Scientist: A helical surface that mixes hydrophobic side chains with charged ones poses a chemical problem: how does a nanobody cover the greasy parts without stranding polar groups? Our target is an ArsR family transcriptional regulator from Falsibacillus albus.

The target sequence is MDKIFKALADKTRRQLLDRLYQQNGQTLNELCGHLEMSRQAVTKHLYLLEEAGLIIVEWKGRTKVHYLNAEPIAQIYDRWLSKYDQHRVAVLQELKSSLEGEKDE

The starting nanobody, numbered sequentially along its chain, is QVQLVESGGGLVQAGGSLRLSCTASGRTSSILLMAWFRQAPGKEREFLATVFWKNGNAYYMDSVKGRFTISRDKGKNTVYLQMDSLKPEDTAVYYCTALLIASLARLYWGQGTQVTVSS

Colleague: All the structures and binding effects here are computed, not measured. Each trial swaps binder residues in the baseline, the best design so far.

Scientist: The first trial swaps Leu33 to Lys in CDR1 and Asn55 to Arg in CDR2. What do the old residues touch?

Colleague: Leu33 rests against target Tyr77, and Asn55 hydrogen-bonds to target Glu94. The pair is predicted to weaken binding, and no reliable pose emerges. Burying lysine's charge may be costly, but either swap could be responsible.

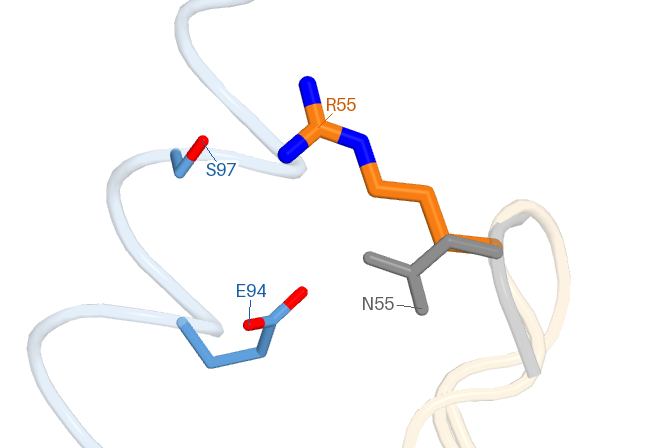
Asn55 to Arg, overlaid on the baseline pose near target Glu94 and Ser97, with the old side chain gray, the new one orange and target residues blue. Throughout, dashed lines are the polar contacts of just the one model drawn; the text goes by what most predictions agree on, which may be fewer bonds.

Scientist: What about Phe52 to Trp, Lys54 to Asp, Asn57 to His and Leu104 to Val together?

Colleague: Phe52 covers target Val91, Glu94 and Leu95. Lys54 lies along target Tyr21 and bonds to its backbone, Asn57 bonds to target Glu94, and CDR3's Leu104 meets target Ile73 and Ile76. The set comes out behind in the prediction. Its placement is uncertain, and the swaps can't be judged separately.

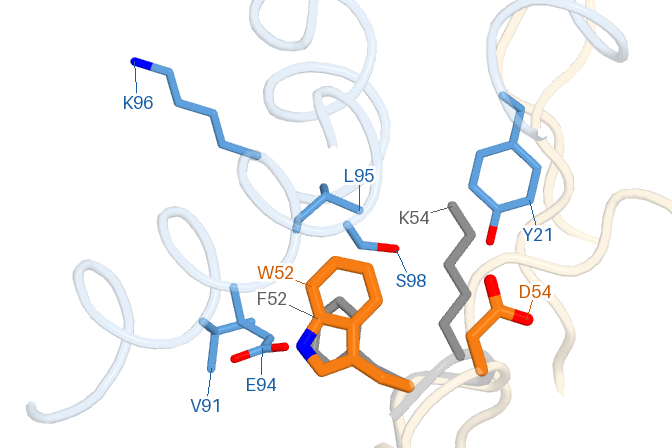
Phe52 to Trp and Lys54 to Asp, overlaid on the baseline pose near target Tyr21, Glu94 and Leu95.

Scientist: Ser30 in CDR1 hydrogen-bonds to target Asp18 and touches target Tyr21. How does Ser30 to Pro fare?

Colleague: It is disfavored by the calculation, with no dependable pose. Proline lacks both a hydroxyl and a backbone NH, so it probably serves the aspartate poorly.

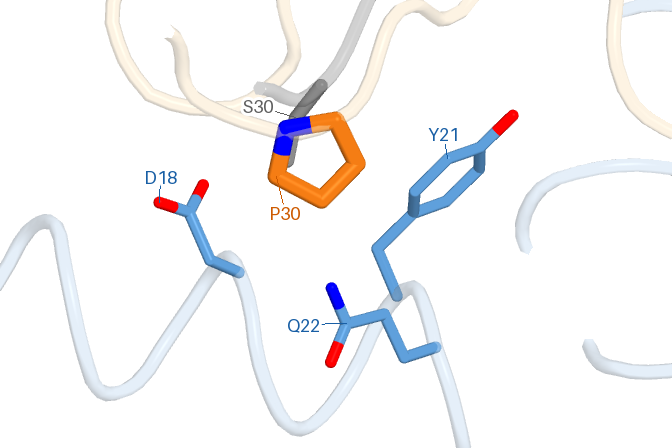
Ser30 to Pro beside target Asp18, Tyr21 and Gln22.

Scientist: And Lys54 to Gly, removing the side chain that lies along target Tyr21?

Colleague: Predicted binding is about unchanged, so the baseline stays. Glycine only grazes the tyrosine, but binder Ser30 gains hydrogen bonds to target Asp18 and Gln22, which may compensate.

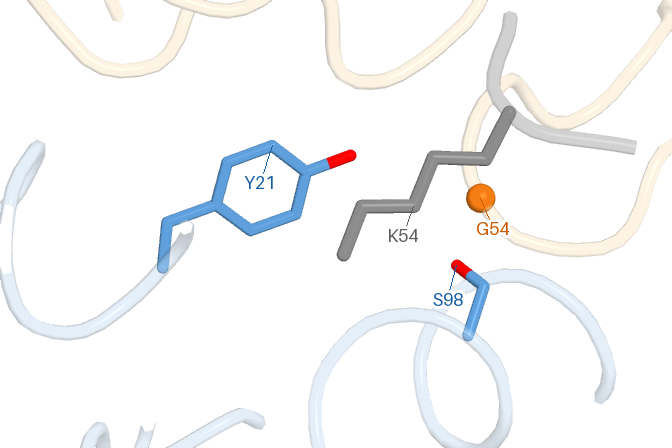
Lys54 to Gly near target Tyr21 and Ser98.

Scientist: Next come Lys54 to Arg, Asn55 to Tyr, Tyr59 to Leu and Ile101 to Met.

Colleague: Lys54 holds target Tyr21, while Asn55 and Tyr59 bond to target Glu94. Tyr59 also covers target Ala90 and Val91, and CDR3's Ile101 touches target Asp18 and Tyr21. The combination is predicted to bind better and becomes the baseline. Arg54 adds a backbone bond to target Ser98. Tyr55 and Leu59 give up the glutamate bonds, though Leu59 keeps the nonpolar contacts. Met101 additionally reaches target Leu17, Leu68 and Ile73. A flexible chain plausibly suits that hydrophobic recess, but no single swap can take the credit.

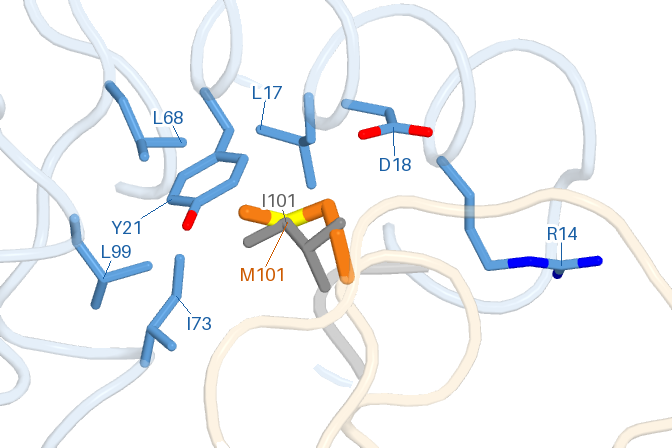
Ile101 to Met among target Leu17, Tyr21, Leu68 and Ile73.

Scientist: Binder Ser30 now bonds to both Asp18 and Gln22 on the target. What does Ser30 to Arg do?

Colleague: It is predicted to bind worse, and its position on the target is unresolved. Arginine can pair with aspartate, but may be too long for this spot.

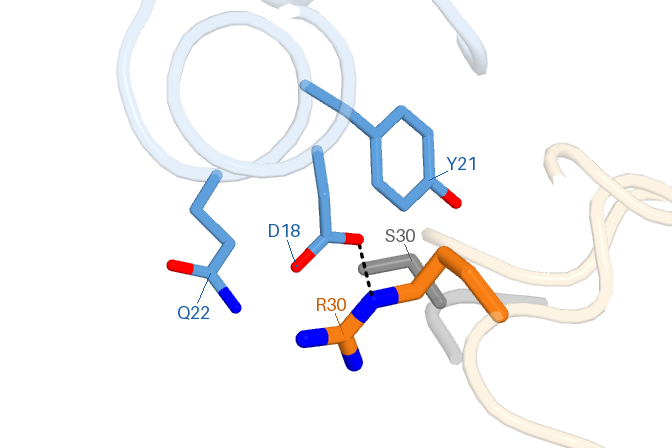
Ser30 to Arg beside target Asp18, Tyr21 and Gln22.

Scientist: What about Asn57 to Leu, where the amide hydrogen-bonds to target Glu94?

Colleague: That comes out far behind in the prediction, without a trustworthy pose. Leucine is similar in size but cannot donate to a carboxylate, and this baseline has already lost neighboring bonds to that glutamate. The amide probably matters.

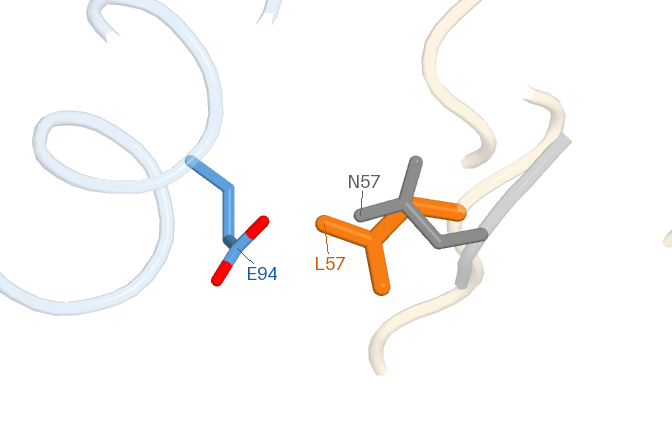
Asn57 to Leu, overlaid on the baseline pose near target Glu94.

Scientist: Suppose we pair Arg54 to Gly with Met101 to Leu?

Colleague: Arg54 bonds to the target backbone at Tyr21 and Ser98, and Met101 occupies the recess by target Leu68. The pair is strongly disfavored by the calculation, and no convincing pose results. Both sites may suffer, though this trial can't divide the blame.

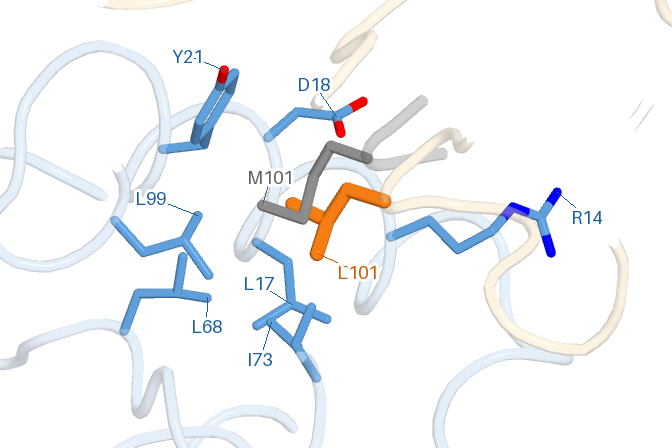
Met101 to Leu among target Leu17, Tyr21, Leu68 and Ile73.

Scientist: Leu32 in CDR1 leans on the target's Tyr21 and Leu99. How does Leu32 to Val do?

Colleague: It is predicted to strengthen binding and is carried forward. Valine keeps only the contact with target Leu99, and binder Met101 loses target Ile73, so the contacts don't explain the gain.

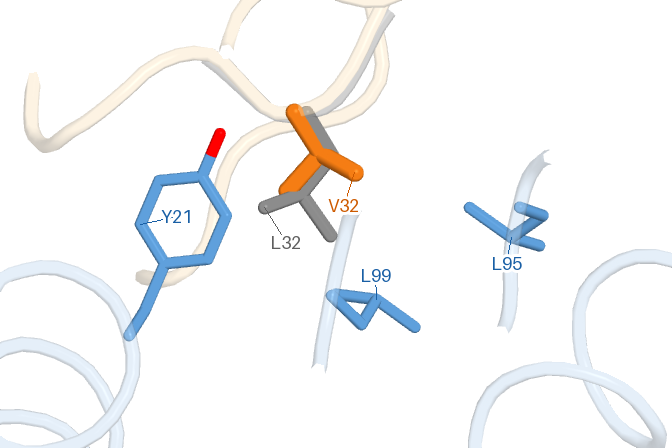
Leu32 to Val near target Tyr21, Leu95 and Leu99.

Scientist: The binder's own Leu99, in CDR3, sits against target Tyr77. What about Leu99 to Lys?

Colleague: The variant is predicted to bind far worse, with no settled pose. Lysine would presumably bring an unpaired charge into a hydrophobic contact.

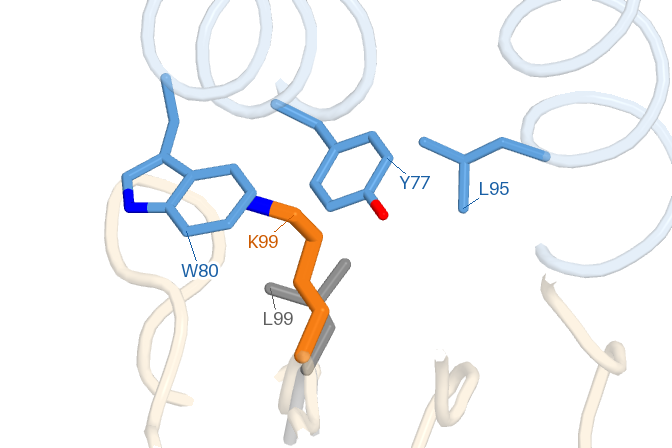
Binder Leu99 to Lys, overlaid on the baseline pose near target Tyr77, Trp80 and Leu95.

Scientist: Now take Ser30 to Ala, Val32 to Ala, Arg54 to Tyr and Leu104 to Phe.

Colleague: Ser30 bonds to target Asp18 and Gln22, Val32 touches target Leu99, Arg54 bonds to the target backbone, and Leu104 meets target Leu8 and Ile73. Together the swaps come out far behind in the prediction, and the pose is doubtful. Lost hydrogen bonds and mismatched sizes could both contribute.

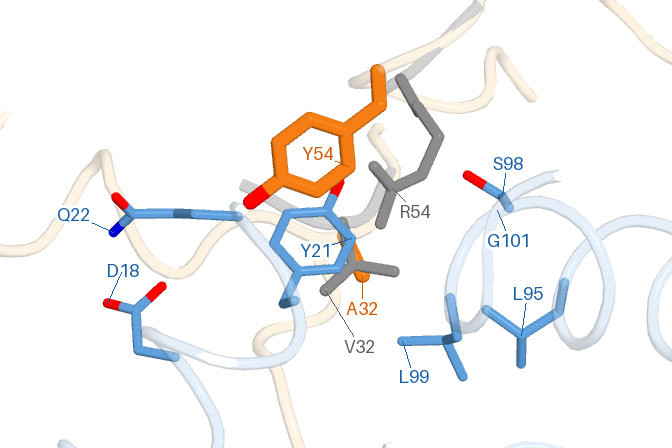
Arg54 to Tyr and Val32 to Ala, overlaid on the baseline pose near target Tyr21, Ser98 and Leu99.

Scientist: And Ser30 to Thr, at the hydroxyl that bonds to target Asp18 and Gln22?

Colleague: The calculation disfavors it. Threonine keeps the aspartate bond and the contact with target Tyr21, but loses the glutamine. Its extra methyl may constrain how the hydroxyl points.

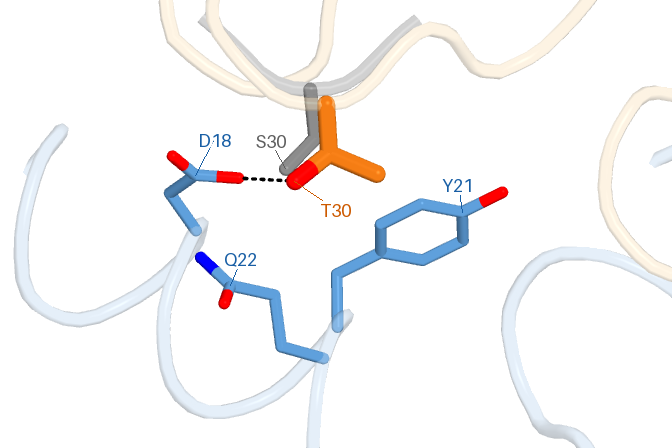
Ser30 to Thr beside target Asp18, Tyr21 and Gln22.

Scientist: Arg54 bonds to the target backbone at Tyr21, Ser98 and Leu99. What happens with Arg54 to Asn?

Colleague: Binding is predicted to weaken. Asparagine merely brushes target Tyr21, and binder Val32 and Tyr55 lose contacts too. Arginine's reach seems useful in this baseline, although glycine could stand in for the original lysine.

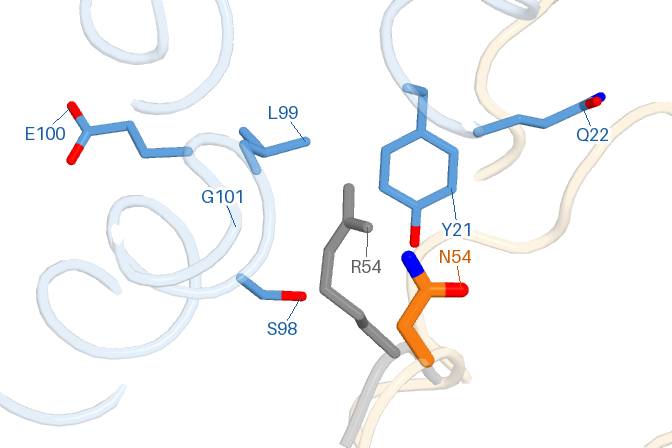
Arg54 to Asn near target Tyr21, Ser98 and Leu99.

Scientist: How about Ser30 to Tyr, again beside target Asp18 and Gln22?

Colleague: It is predicted to bind much worse and cannot be placed reliably. The ring would carry the hydroxyl much farther out. Taken together, the swaps here suggest a need for a small, unbranched donor.

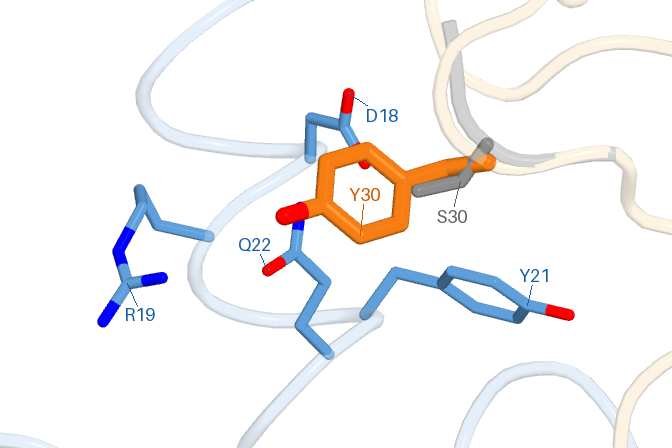
Ser30 to Tyr, overlaid on the baseline pose near target Asp18, Tyr21 and Gln22.

Scientist: Met34 in CDR1 has no steady contact with the target. What does Met34 to Gln do?

Colleague: It comes out far ahead in the prediction and joins the baseline. Glutamine makes no steady contact either, but binder Arg27 gains a salt bridge to target Asp18, binder Ser29 a backbone bond to target Gln22, and framework Phe47 a contact with target Leu81. Some CDR1 packing is lost. The effect is probably indirect, perhaps through the loop's shape.

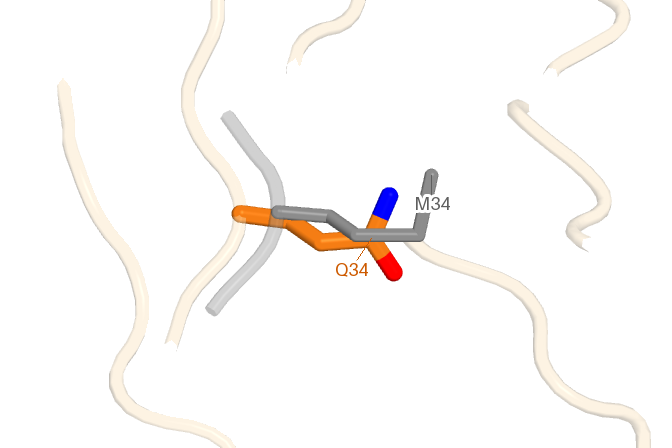
Met34 to Gln, with no target residue close enough to be drawn.

Scientist: What about Val32 to Leu with Tyr55 to Asn, both restoring starting residues?

Colleague: Val32 now touches target Tyr21. Tyr55 lies over target Ser97, Ser98 and Gly101, bonding to the glycine's backbone. The pair is favored by the calculation and becomes the baseline. Leu32 spans target Tyr21 and Leu95, while Asn55 bonds to target Glu94 and Ser97. Either could supply the gain, and valine's earlier advantage may have depended on its surroundings.

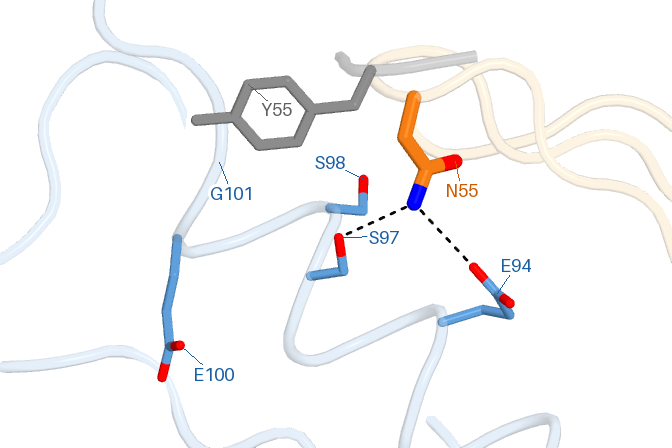
Tyr55 to Asn near target Glu94, Ser97 and Gly101.

Scientist: Ser103 in CDR3 only skims target Arg14. How does Ser103 to Tyr fare?

Colleague: It is predicted to weaken binding greatly. The ring does settle against the arginine, but binder Thr50 loses its bond to target Tyr77, and binder Leu99 loses target Ile76. The added bulk may disturb more valuable contacts.

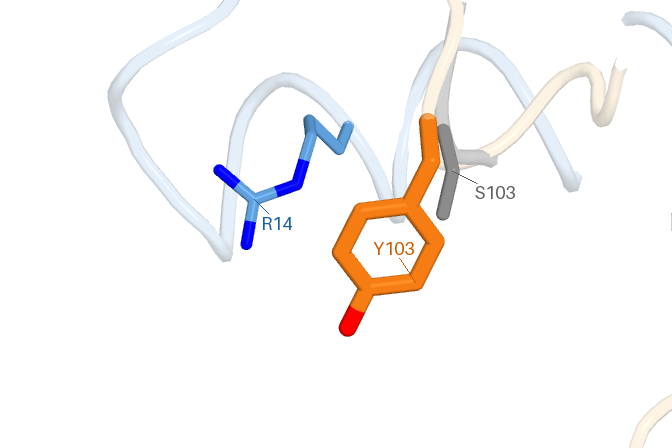
Ser103 to Tyr beside target Arg14.

Scientist: And Met101 to Leu alone, where methionine touches target Leu17, Tyr21, Leu68 and Ile73?

Colleague: The calculation strongly disfavors it. Leucine misses target Leu68, the pose shifts, and binder Leu33 and Phe37 lose target Leu81. With isoleucine also falling short of that residue, the recess seems to suit a long, unbranched chain.

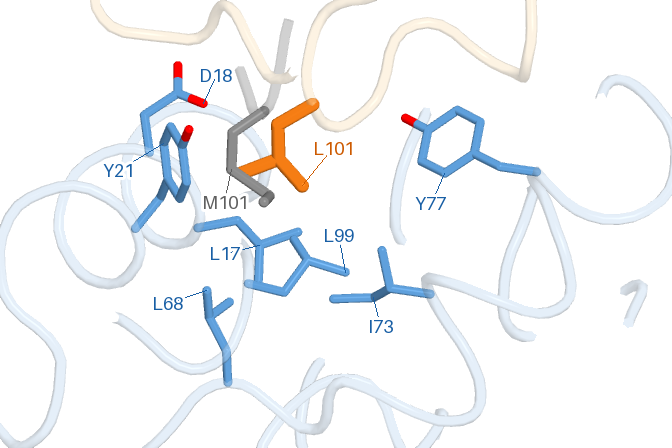
Met101 to Leu among target Leu17, Tyr21, Leu68 and Ile73.

Scientist: Thr50 in CDR2 rests against target Tyr77 and hydrogen-bonds to it. What about Thr50 to Val?

Colleague: It comes out far behind in the prediction. Valine hardly reaches the tyrosine, and binder Leu99 loses target Ile76. Since valine has nearly threonine's shape, the missing hydroxyl is the likely cause.

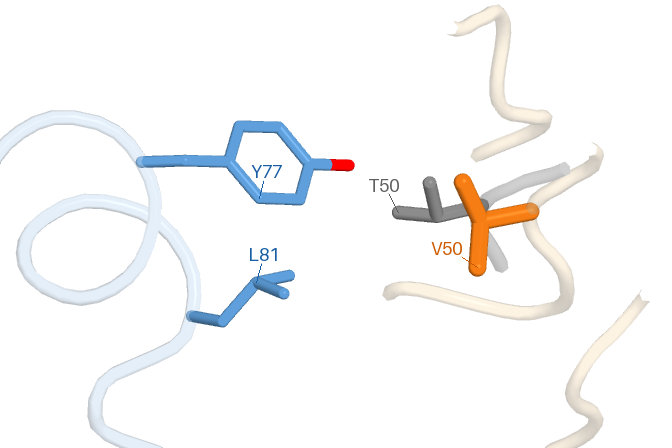
Thr50 to Val near target Tyr77 and Leu81.

Scientist: Which design is best overall?

Colleague: The one carrying Met34 to Gln, Lys54 to Arg, Tyr59 to Leu and Ile101 to Met. It is predicted to bind far better than the start, with a confidently modelled interface.

Its sequence is QVQLVESGGGLVQAGGSLRLSCTASGRTSSILLQAWFRQAPGKEREFLATVFWRNGNALYMDSVKGRFTISRDKGKNTVYLQMDSLKPEDTAVYYCTALLMASLARLYWGQGTQVTVSS

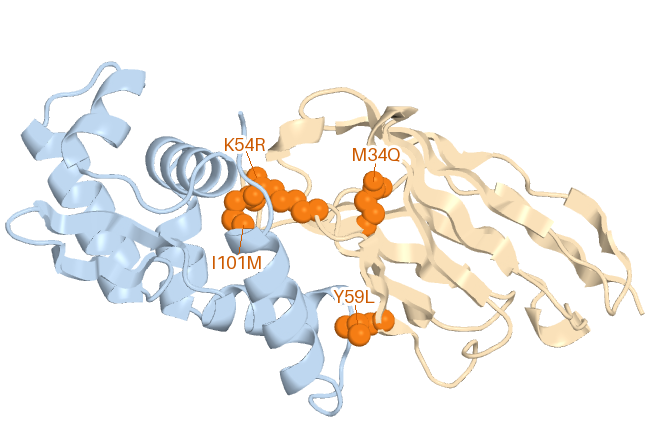
The final complex, with the target pale blue, the binder pale orange and side chains that differ from the start as orange spheres.

Scientist: So what does this target want from a binder?

Colleague: The predictions favor hydrophobic coverage with precisely placed polar groups. Binder Met101 reaches into the recess formed by target Leu17, Tyr21, Leu68 and Ile73. The binder's Leu33, Leu99, Leu104 and Leu107 cover the target helix bearing Ile76, Tyr77, Trp80 and Leu81, while its Leu32, Phe52 and Leu59 cover the stretch from target Ala90 to Leu95.

For hydrogen bonds, they favor a small Ser30 facing target Asp18, the Thr50 hydroxyl facing target Tyr77, the Asn55 and Asn57 amides facing target Glu94, and a long Arg54 reaching the backbone of target Tyr21. Gln34 appears to help indirectly. They disfavor charge at binder position 99, leucine at 101, extra bulk at 30 or 103, and nonpolar look-alikes at 50 or 57.